A histidine partway along a largely nonpolar helix marks the binding site on the target, the N-terminal domain of a phage terminase large subunit. The starting binder has 78 residues and four helices. All structures and binding outcomes here come from computer prediction rather than measurement.

Target sequence: MKFLTPIYLTLMHAFAERAIERLDSDQYTWYEPASRMQEFGTLRLDGGRQTGKTSALAQFAADWVSKGNDVIVMSSSSHRSREICDIIKRVSKAQPHLQVERPGFVVYDTVRSFLDEDNFHKYRGLRFTRLLIIIEEPIRLPAMDKFYEAYQVMMNKFMCQGDKPLPLFFVIGMQ

Starting binder: MTREEFRRRLRELLRQPIREFAALGIESGSDLFDSPEASERLAERAEELENLRVEFGSGEDEEEFLARVSRHARRLAQ

In silico complex, binder last:
Amino acid sequence: MKFLTPIYLTLMHAFAERAIERLDSDQYTWYEPASRMQEFGTLRLDGGRQTGKTSALAQFAADWVSKGNDVIVMSSSSHRSREICDIIKRVSKAQPHLQVERPGFVVYDTVRSFLDEDNFHKYRGLRFTRLLIIIEEPIRLPAMDKFYEAYQVMMNKFMCQGDKPLPLFFVIGMQ
Amino acid sequence: MTREEFRRRLRELLRQPIREFAALGIESGSDLFDSPEASERLAERAEELENLRVEFGSGEDEEEFLARVSRHARRLAQ
Repeated sequence: MKFLTPIYLTLMHAFAERAIERLDSDQYTWYEPASRMQEFGTLRLDGGRQTGKTSALAQFAADWVSKGNDVIVMSSSSHRSREICDIIKRVSKAQPHLQVERPGFVVYDTVRSFLDEDNFHKYRGLRFTRLLIIIEEPIRLPAMDKFYEAYQVMMNKFMCQGDKPLPLFFVIGMQ
Repeated sequence: MTREEFRRRLRELLRQPIREFAALGIESGSDLFDSPEASERLAERAEELENLRVEFGSGEDEEEFLARVSRHARRLAQ
């Protein structure tokens, strides 16, 4: 087990519960969606290499989809994004308590493709409950404004879903 | 150590980071590892969790332990 894996996992659960509480709170519905995603819905974990972030992420995501919620995984390469997606699915299959009748989906993308609305047609009609958007950037902090903007364009133009709750973003650096 | 004592010690070890760092992370939006003091405390907690994993019986499997951490952390965070 990687040194910090259980700590990362604990923080992911603590963050998610607080984020959902605030994102769904009537106190903040007059704020712009991008501001709420930035202030309440974005977790950043910039630890050193091989500190166990991927293992913690996979366990958290498997729990997330077992509750009927959904995951989009992206990184700089399609191969890496698919690899993370496959790890999440393996963890889900390996744990009996995560076997549920209607689990959420796990799909993958690249950062470049997600930030280019010409590629959003692949999300047309995809139904979801609440998205967890996982961004693995190995070198630099992403310009999160672009991700929030891309999400809003994707929702408004390509996914026929009106009153969906705002997503969580997990930004995992230096894997 | 008994299974009951293992579960009690596990819950104890998880409760503090949930209270301390979840609130800070949510409000600040910054990486909780930016502080050397916070990083040291998290490393100490991680070592205590690994020690607990290996003390129970002949040591709990790493994947099984992580699943258990997930279940307990989720419940404690709610």

Each trial makes substitutions in the binder and is compared with the parent sequence, the best design up to that point.

## Trial 1

Should L66M/R71E bind worse than the parent sequence?

Prediction: Yes, far worse. Binder Leu66, on helix 4, nestles among target Thr5, Pro6, Leu9, Ser55 and Gln59, while binder Arg71 rests against target His97. The variant cannot be placed reliably, so either the flexible methionine or the charge reversal could be responsible.

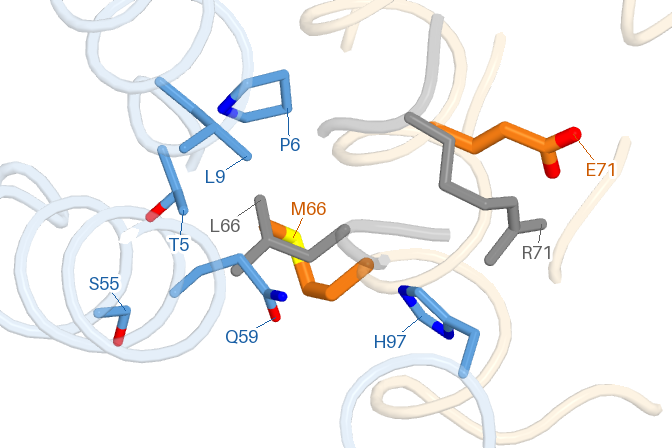
L66M/R71E near target Pro6, Leu9, Gln59 and His97, with old side chains gray, new ones orange and target residues blue. Dashes in these pictures mark polar contacts in a single prediction; the text goes by what most predictions agree on, which may be fewer bonds.

## Trial 2

If the parent sequence acquires I26V/L66A, which way does binding move?

Prediction: Sharply downward. Ala66 only grazes target Thr5, Leu9 and Gln59. In a binder loop, Val26 gives up isoleucine's contact with target Arg18 and just brushes Phe15. Both side chains shrink, and the lost packing probably outweighs small gains elsewhere.

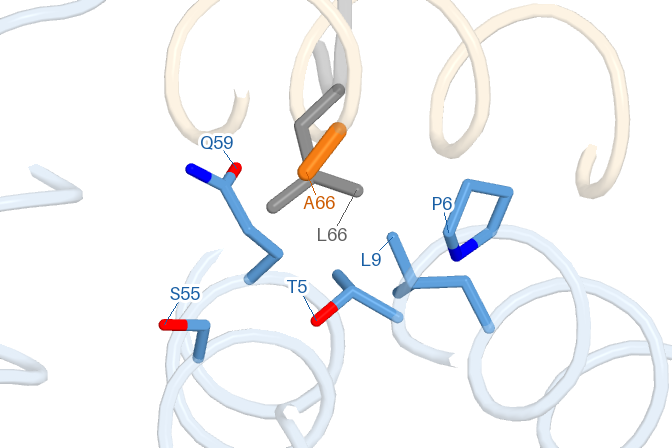
L66A with target Thr5, Pro6, Leu9 and Gln59.

## Trial 3

True or false: I18L/L66I impairs recognition of the target?

Prediction: True, severely. Binder Ile18, on helix 1, lies against target Thr10 and Ala14. Both substitutions preserve size and hydrophobicity, yet no dependable binding arrangement emerges, suggesting that branching matters at one or both positions.

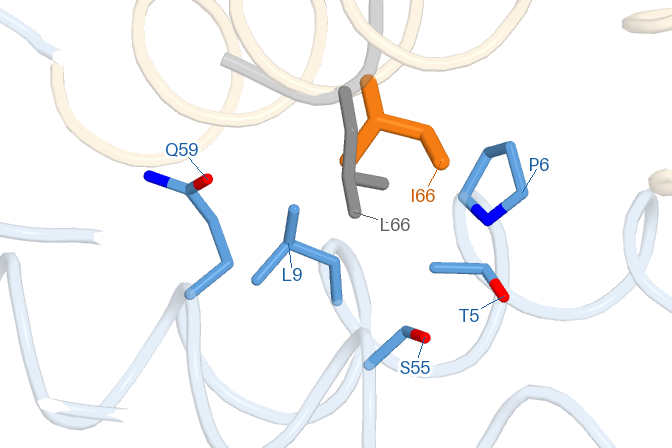
L66I with target Thr5, Pro6, Leu9 and Gln59.

## Trial 4

Is L66F/A73V good or bad for binding?

Prediction: Very bad. Binder Ala73, on helix 4, sits against target Thr10 and His13. Enlarging both it and Leu66 may crowd the interface, though the modelled complex is too uncertain to show this.

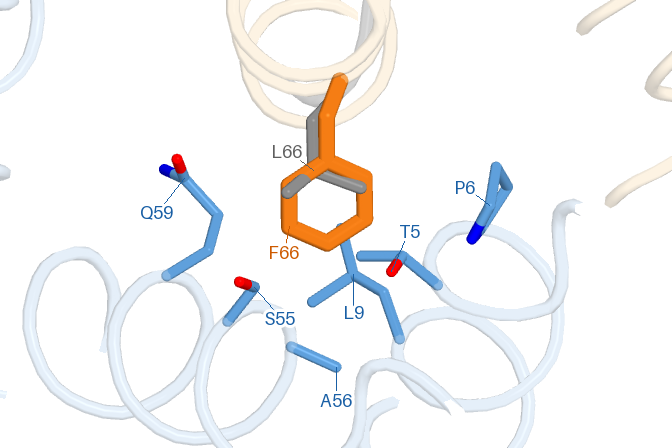
L66F with target Pro6, Leu9, Ala56 and Gln59.

## Trial 5

Would ordering G29A/A43E give a better binder?

Prediction: Yes, a better one. On binder helix 2, Gly29 only skims target Arg44, whereas Ala29 packs against target Leu11. On helix 3, Glu43 trades alanine's contact with target Phe3 for a faint one with Leu4. The added methyl at 29 plausibly helps by covering a nonpolar surface and steadying its helix, but neither substitution is tried alone. Both enter the parent sequence.

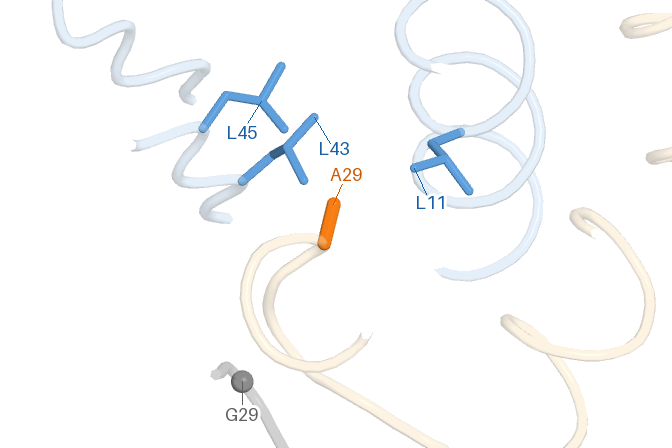
G29A with target Leu11, Leu43 and Leu45.

## Trial 6

Would F21Y/L32N hurt the binder's grip?

Prediction: Yes, it weakens. Binder Phe21, on helix 1, covers target Leu11, Ala14 and Phe15; tyrosine leaves Leu11 and reaches Arg18. On helix 2, Leu32 also meets target Leu11, but polar Asn32 makes no lasting contact. Uncovering that leucine is a likely cost, and binder Phe33 also loses target Tyr8.

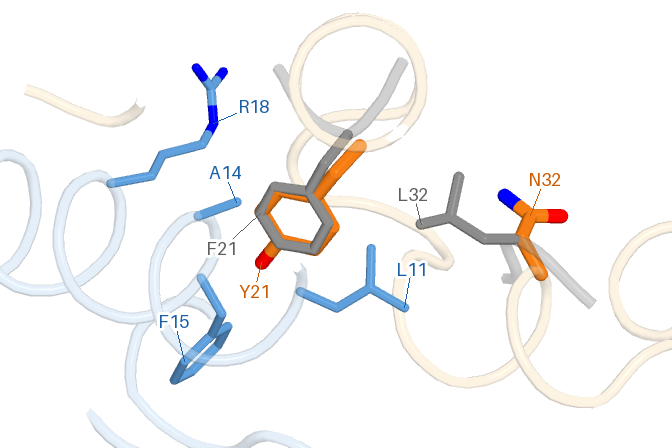
F21Y/L32N with target Leu11, Ala14, Phe15 and Arg18.

## Trial 7

Should we expect I18Q/F21L to bind less well than the parent sequence?

Prediction: Yes, much less well. Gln18 keeps target Thr10 but loses Ala14, and Leu21 retains only a glancing contact with target Leu11. Binder Leu14 also leaves target Thr10. A polar amide and a missing ring seem to loosen helix 1's nonpolar face.

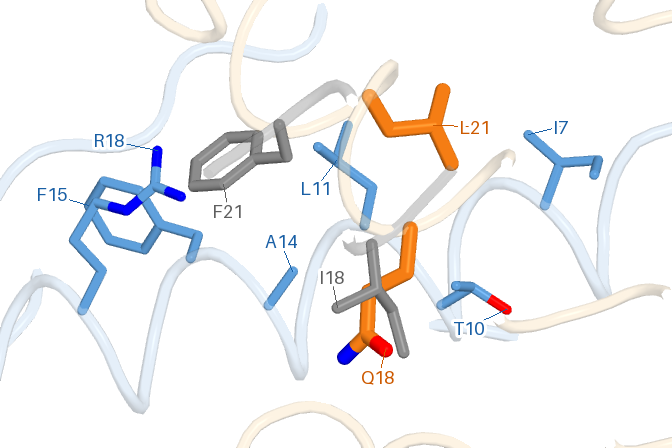
I18Q/F21L with target Thr10, Leu11, Ala14 and Phe15.

## Trial 8

With F21I/A73T, where does binding go?

Prediction: Steeply down. Ile21 still meets target Leu11 and Ala14 but misses Phe15. Thr73 keeps alanine's partners, yet binder Arg74 loses target His13 and binder Leu14 loses target Thr10. Shorter reach at 21 or extra bulk at 73 could be the cause.

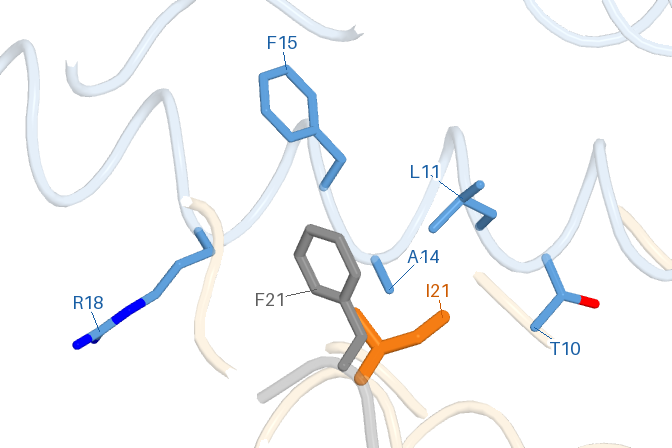
F21I with target Leu11, Ala14 and Phe15.

## Trial 9

Is it true that E27F/Q78N impairs recognition?

Prediction: True, recognition suffers. In this parent sequence, loop residue Glu27 lies near the like-charged target Glu39, which Phe27 scarcely contacts. At the binder's tail, the shorter Asn78 nearly loses glutamine's contact with target Glu17. Any relief from charge repulsion appears insufficient.

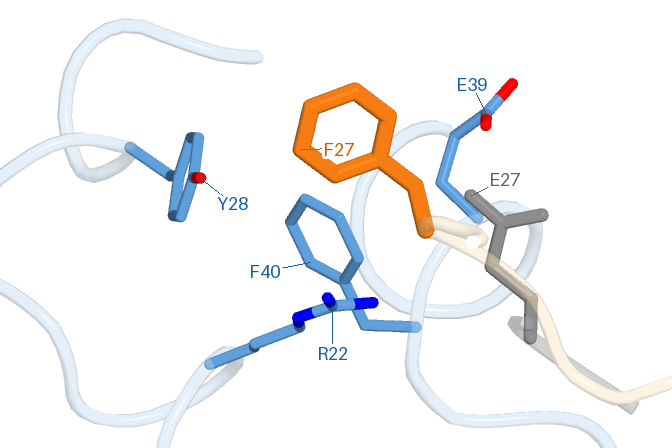
E27F with target Arg22, Tyr28, Glu39 and Phe40.

## Trial 10

Good or bad for binding: A22V/S28I?

Prediction: Very bad. Binder Ala22, on helix 1, has no stable target contact, and loop residue Ser28 skirts the target strand at Thr42, Leu43 and Arg44. The variant finds no convincing placement. Those slight contacts do not explain why, though larger, branched residues might distort the binder locally.

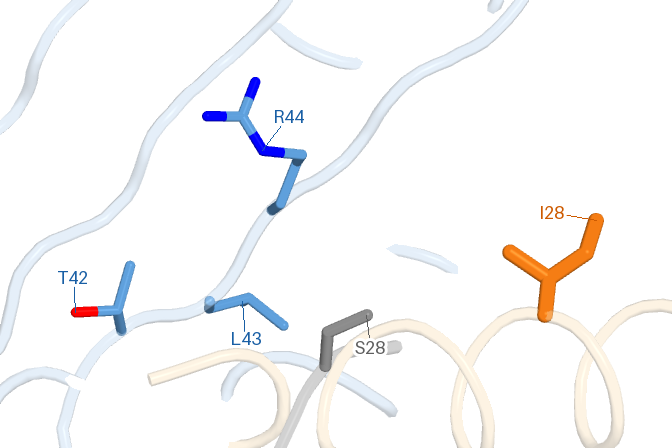
S28I with target Thr42, Leu43 and Arg44.

## Trial 11

Is E50D/S70A a better binder to order?

Prediction: No, a far worse one. Binder Ser70, on helix 4, touches target Leu9 and Gln59 and hydrogen-bonds to His13, while Glu50 on helix 3 makes no regular contact. The variant's position is unresolved. The missing hydroxyl is the natural suspect, although aspartate also favors helices less than glutamate does.

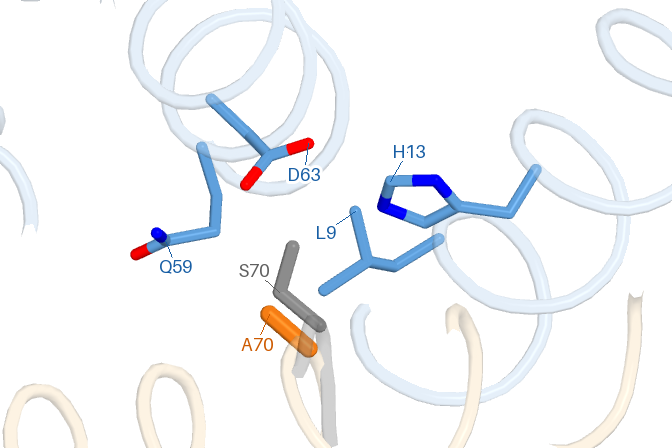
S70A with target Leu9, His13, Gln59 and Asp63.

## Trial 12

Does P17V/E62R weaken the binder's hold?

Prediction: No, it improves it. On helix 1, Pro17 only grazes the target, whereas Val17 packs against target Ile7 and Thr10 and restores a backbone NH to its helix. On helix 4, Glu62 has no steady partner in the parent sequence, but the long Arg62 lies against target Phe3.

Binder Ala46, Glu47 and Leu66 also gain contacts with target Ile7, Lys2 and Phe3, respectively. Fuller coverage of the target's N-terminal region may explain the improvement, though the credit cannot be divided. Both substitutions join the parent sequence.

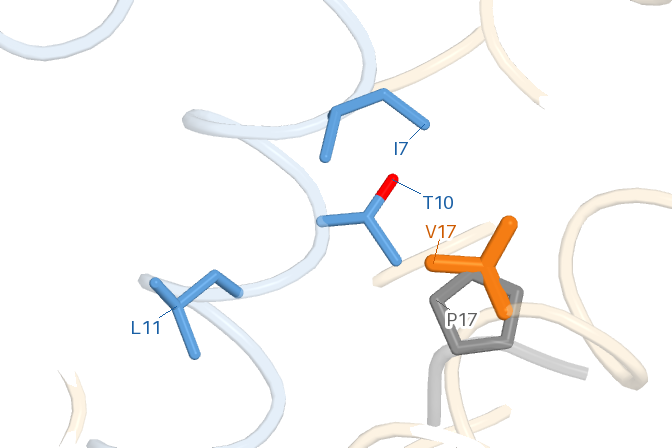
P17V with target Ile7, Thr10 and Leu11.

## Trial 13

Should E50N/R74E bind worse than the parent sequence?

Prediction: Yes, far worse. On helix 4, Glu74 keeps target His13 and turns arginine's like-charge encounter with target Lys67 into a salt bridge, but it puts negative charge beside target Asp63. Asn50 contacts target Phe3 more closely, while binder Leu66 loses Phe3 and binder Glu47 loses target Lys2. The new salt bridge apparently cannot offset these changes.

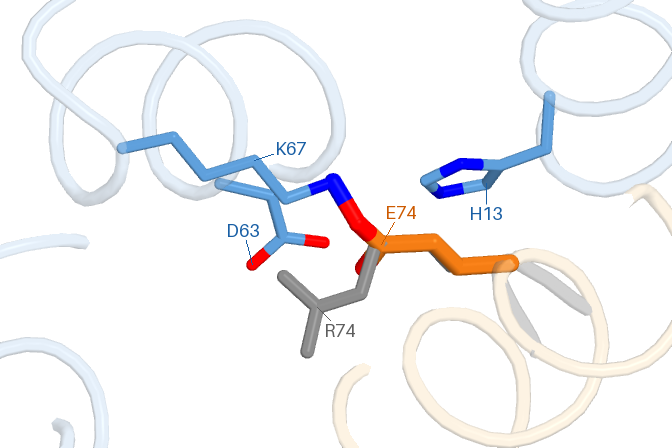
R74E with target His13, Asp63 and Lys67.

## Trial 14

If the parent sequence takes on F21E/E50Q, which way does binding move?

Prediction: Far downward. Binder Phe21 now lies on target Ile7 and Leu11, while Glu50 only brushes target Phe3. No trustworthy complex results, plausibly because glutamate brings charge to a hydrophobic patch.

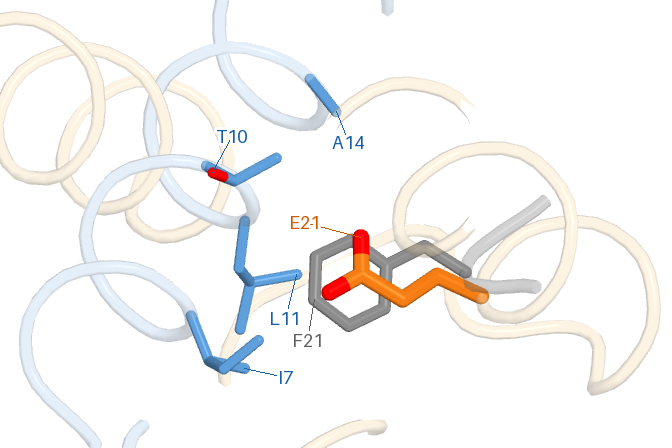
F21E with target Ile7, Thr10, Leu11 and Ala14.

## Trial 15

True or false: D34P/A77K harms recognition?

Prediction: True, greatly. The binder adopts a different pose. Lys77, on helix 4, loses alanine's contact with target Glu17 despite its complementary charge. Position 34 has no steady contact before or after, but proline could disturb helix 2.

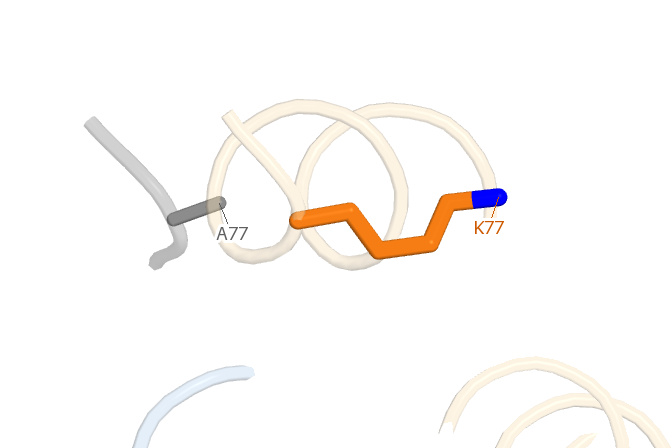
A77K, with no target residue close enough to be drawn.

## Trial 16

Is L14F/F65Y good or bad for binding?

Prediction: Very bad. Binder Leu14, on helix 1, lightly touches target Thr10, and Phe65, on helix 4, rests on target Pro6. The variant cannot be positioned with confidence; the added ring or hydroxyl may fit poorly at the interface or within the binder.

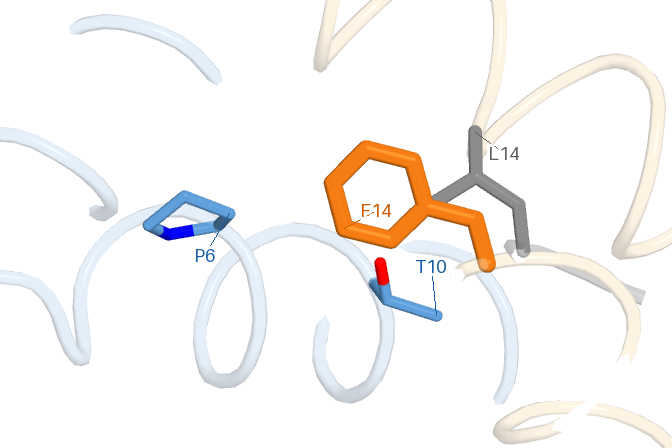
L14F with target Pro6 and Thr10.

## Trial 17

Would ordering F21I/E47D give a better binder?

Prediction: No, a much worse one. The pose shifts, and Ile21 leaves target Ile7 and Leu11, merely skimming Pro6. On helix 3, the shorter Asp47 loses glutamate's salt bridge to target Lys2. Reduced reach at either position could be responsible.

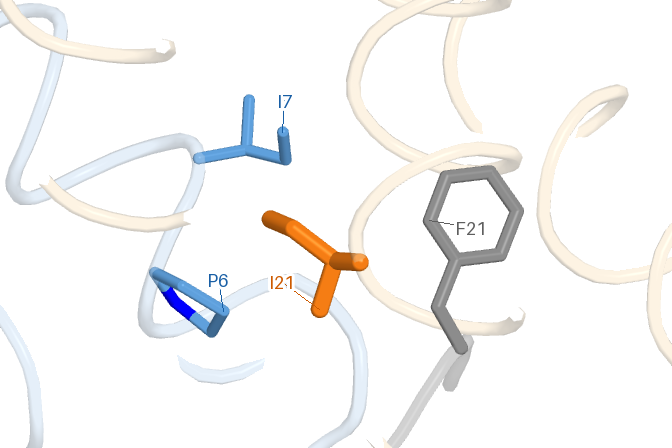
F21I with target Pro6 and Ile7.

## Trial 18

Would S70V/A73G hurt the binder's grip?

Prediction: Yes, badly. Binder Ser70 now hydrogen-bonds to target His13 and Asp63, which valine's side chain cannot do. Glycine removes the methyl facing target Thr10 and His13 and may loosen helix 4. No reliable structure is available to separate these effects.

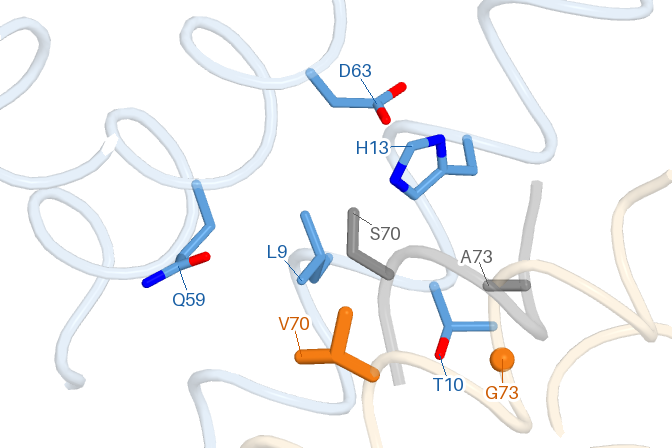
S70V/A73G with target Thr10, His13, Gln59 and Asp63.

## What the target wants

The best design comes from trial 12 and carries P17V/G29A/A43E/E62R. It is predicted to bind far better than the starting binder, with a confidently modelled interface.

Final binder: MTREEFRRRLRELLRQVIREFAALGIESASDLFDSPEASERLEERAEELENLRVEFGSGEDREEFLARVSRHARRLAQ

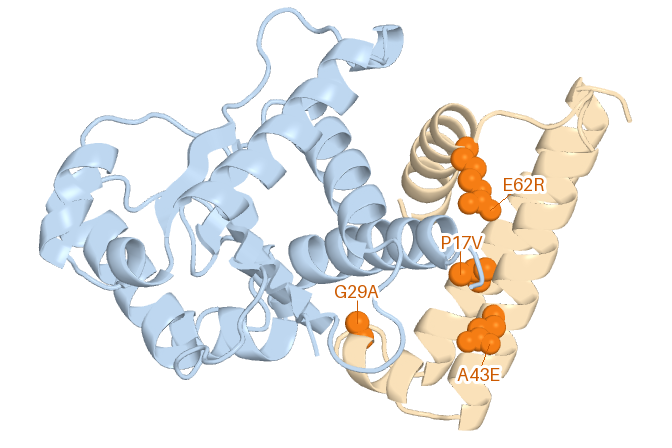
The final complex, with the target pale blue, the binder pale orange and side chains that differ from the start as orange spheres.

Because substitutions come in pairs, preferences at single positions remain inferences. The predictions favor nonpolar coverage of target Ile7, Thr10 and Leu11 by binder Val17, Ile18, Phe21, Ala29 and Leu32. They also favor Leu66 against target Phe3, Thr5 and Pro6. Every variant replacing Phe21 or Leu66 fares worse, even with similar chemistry.

Around target His13, the favored binder residues are small: Ser70 for hydrogen bonds and Ala73 for close packing, with the longer Arg74 alongside. Near the target's N terminus, long side chains appear to suit, with binder Glu47 pairing with target Lys2 and binder Arg62 resting on target Phe3.

The predictions argue against polar groups on the Leu11 patch, resizing binder positions 66 and 73, removing the hydroxyl at 70, and adding a charge simply because an opposite one lies nearby.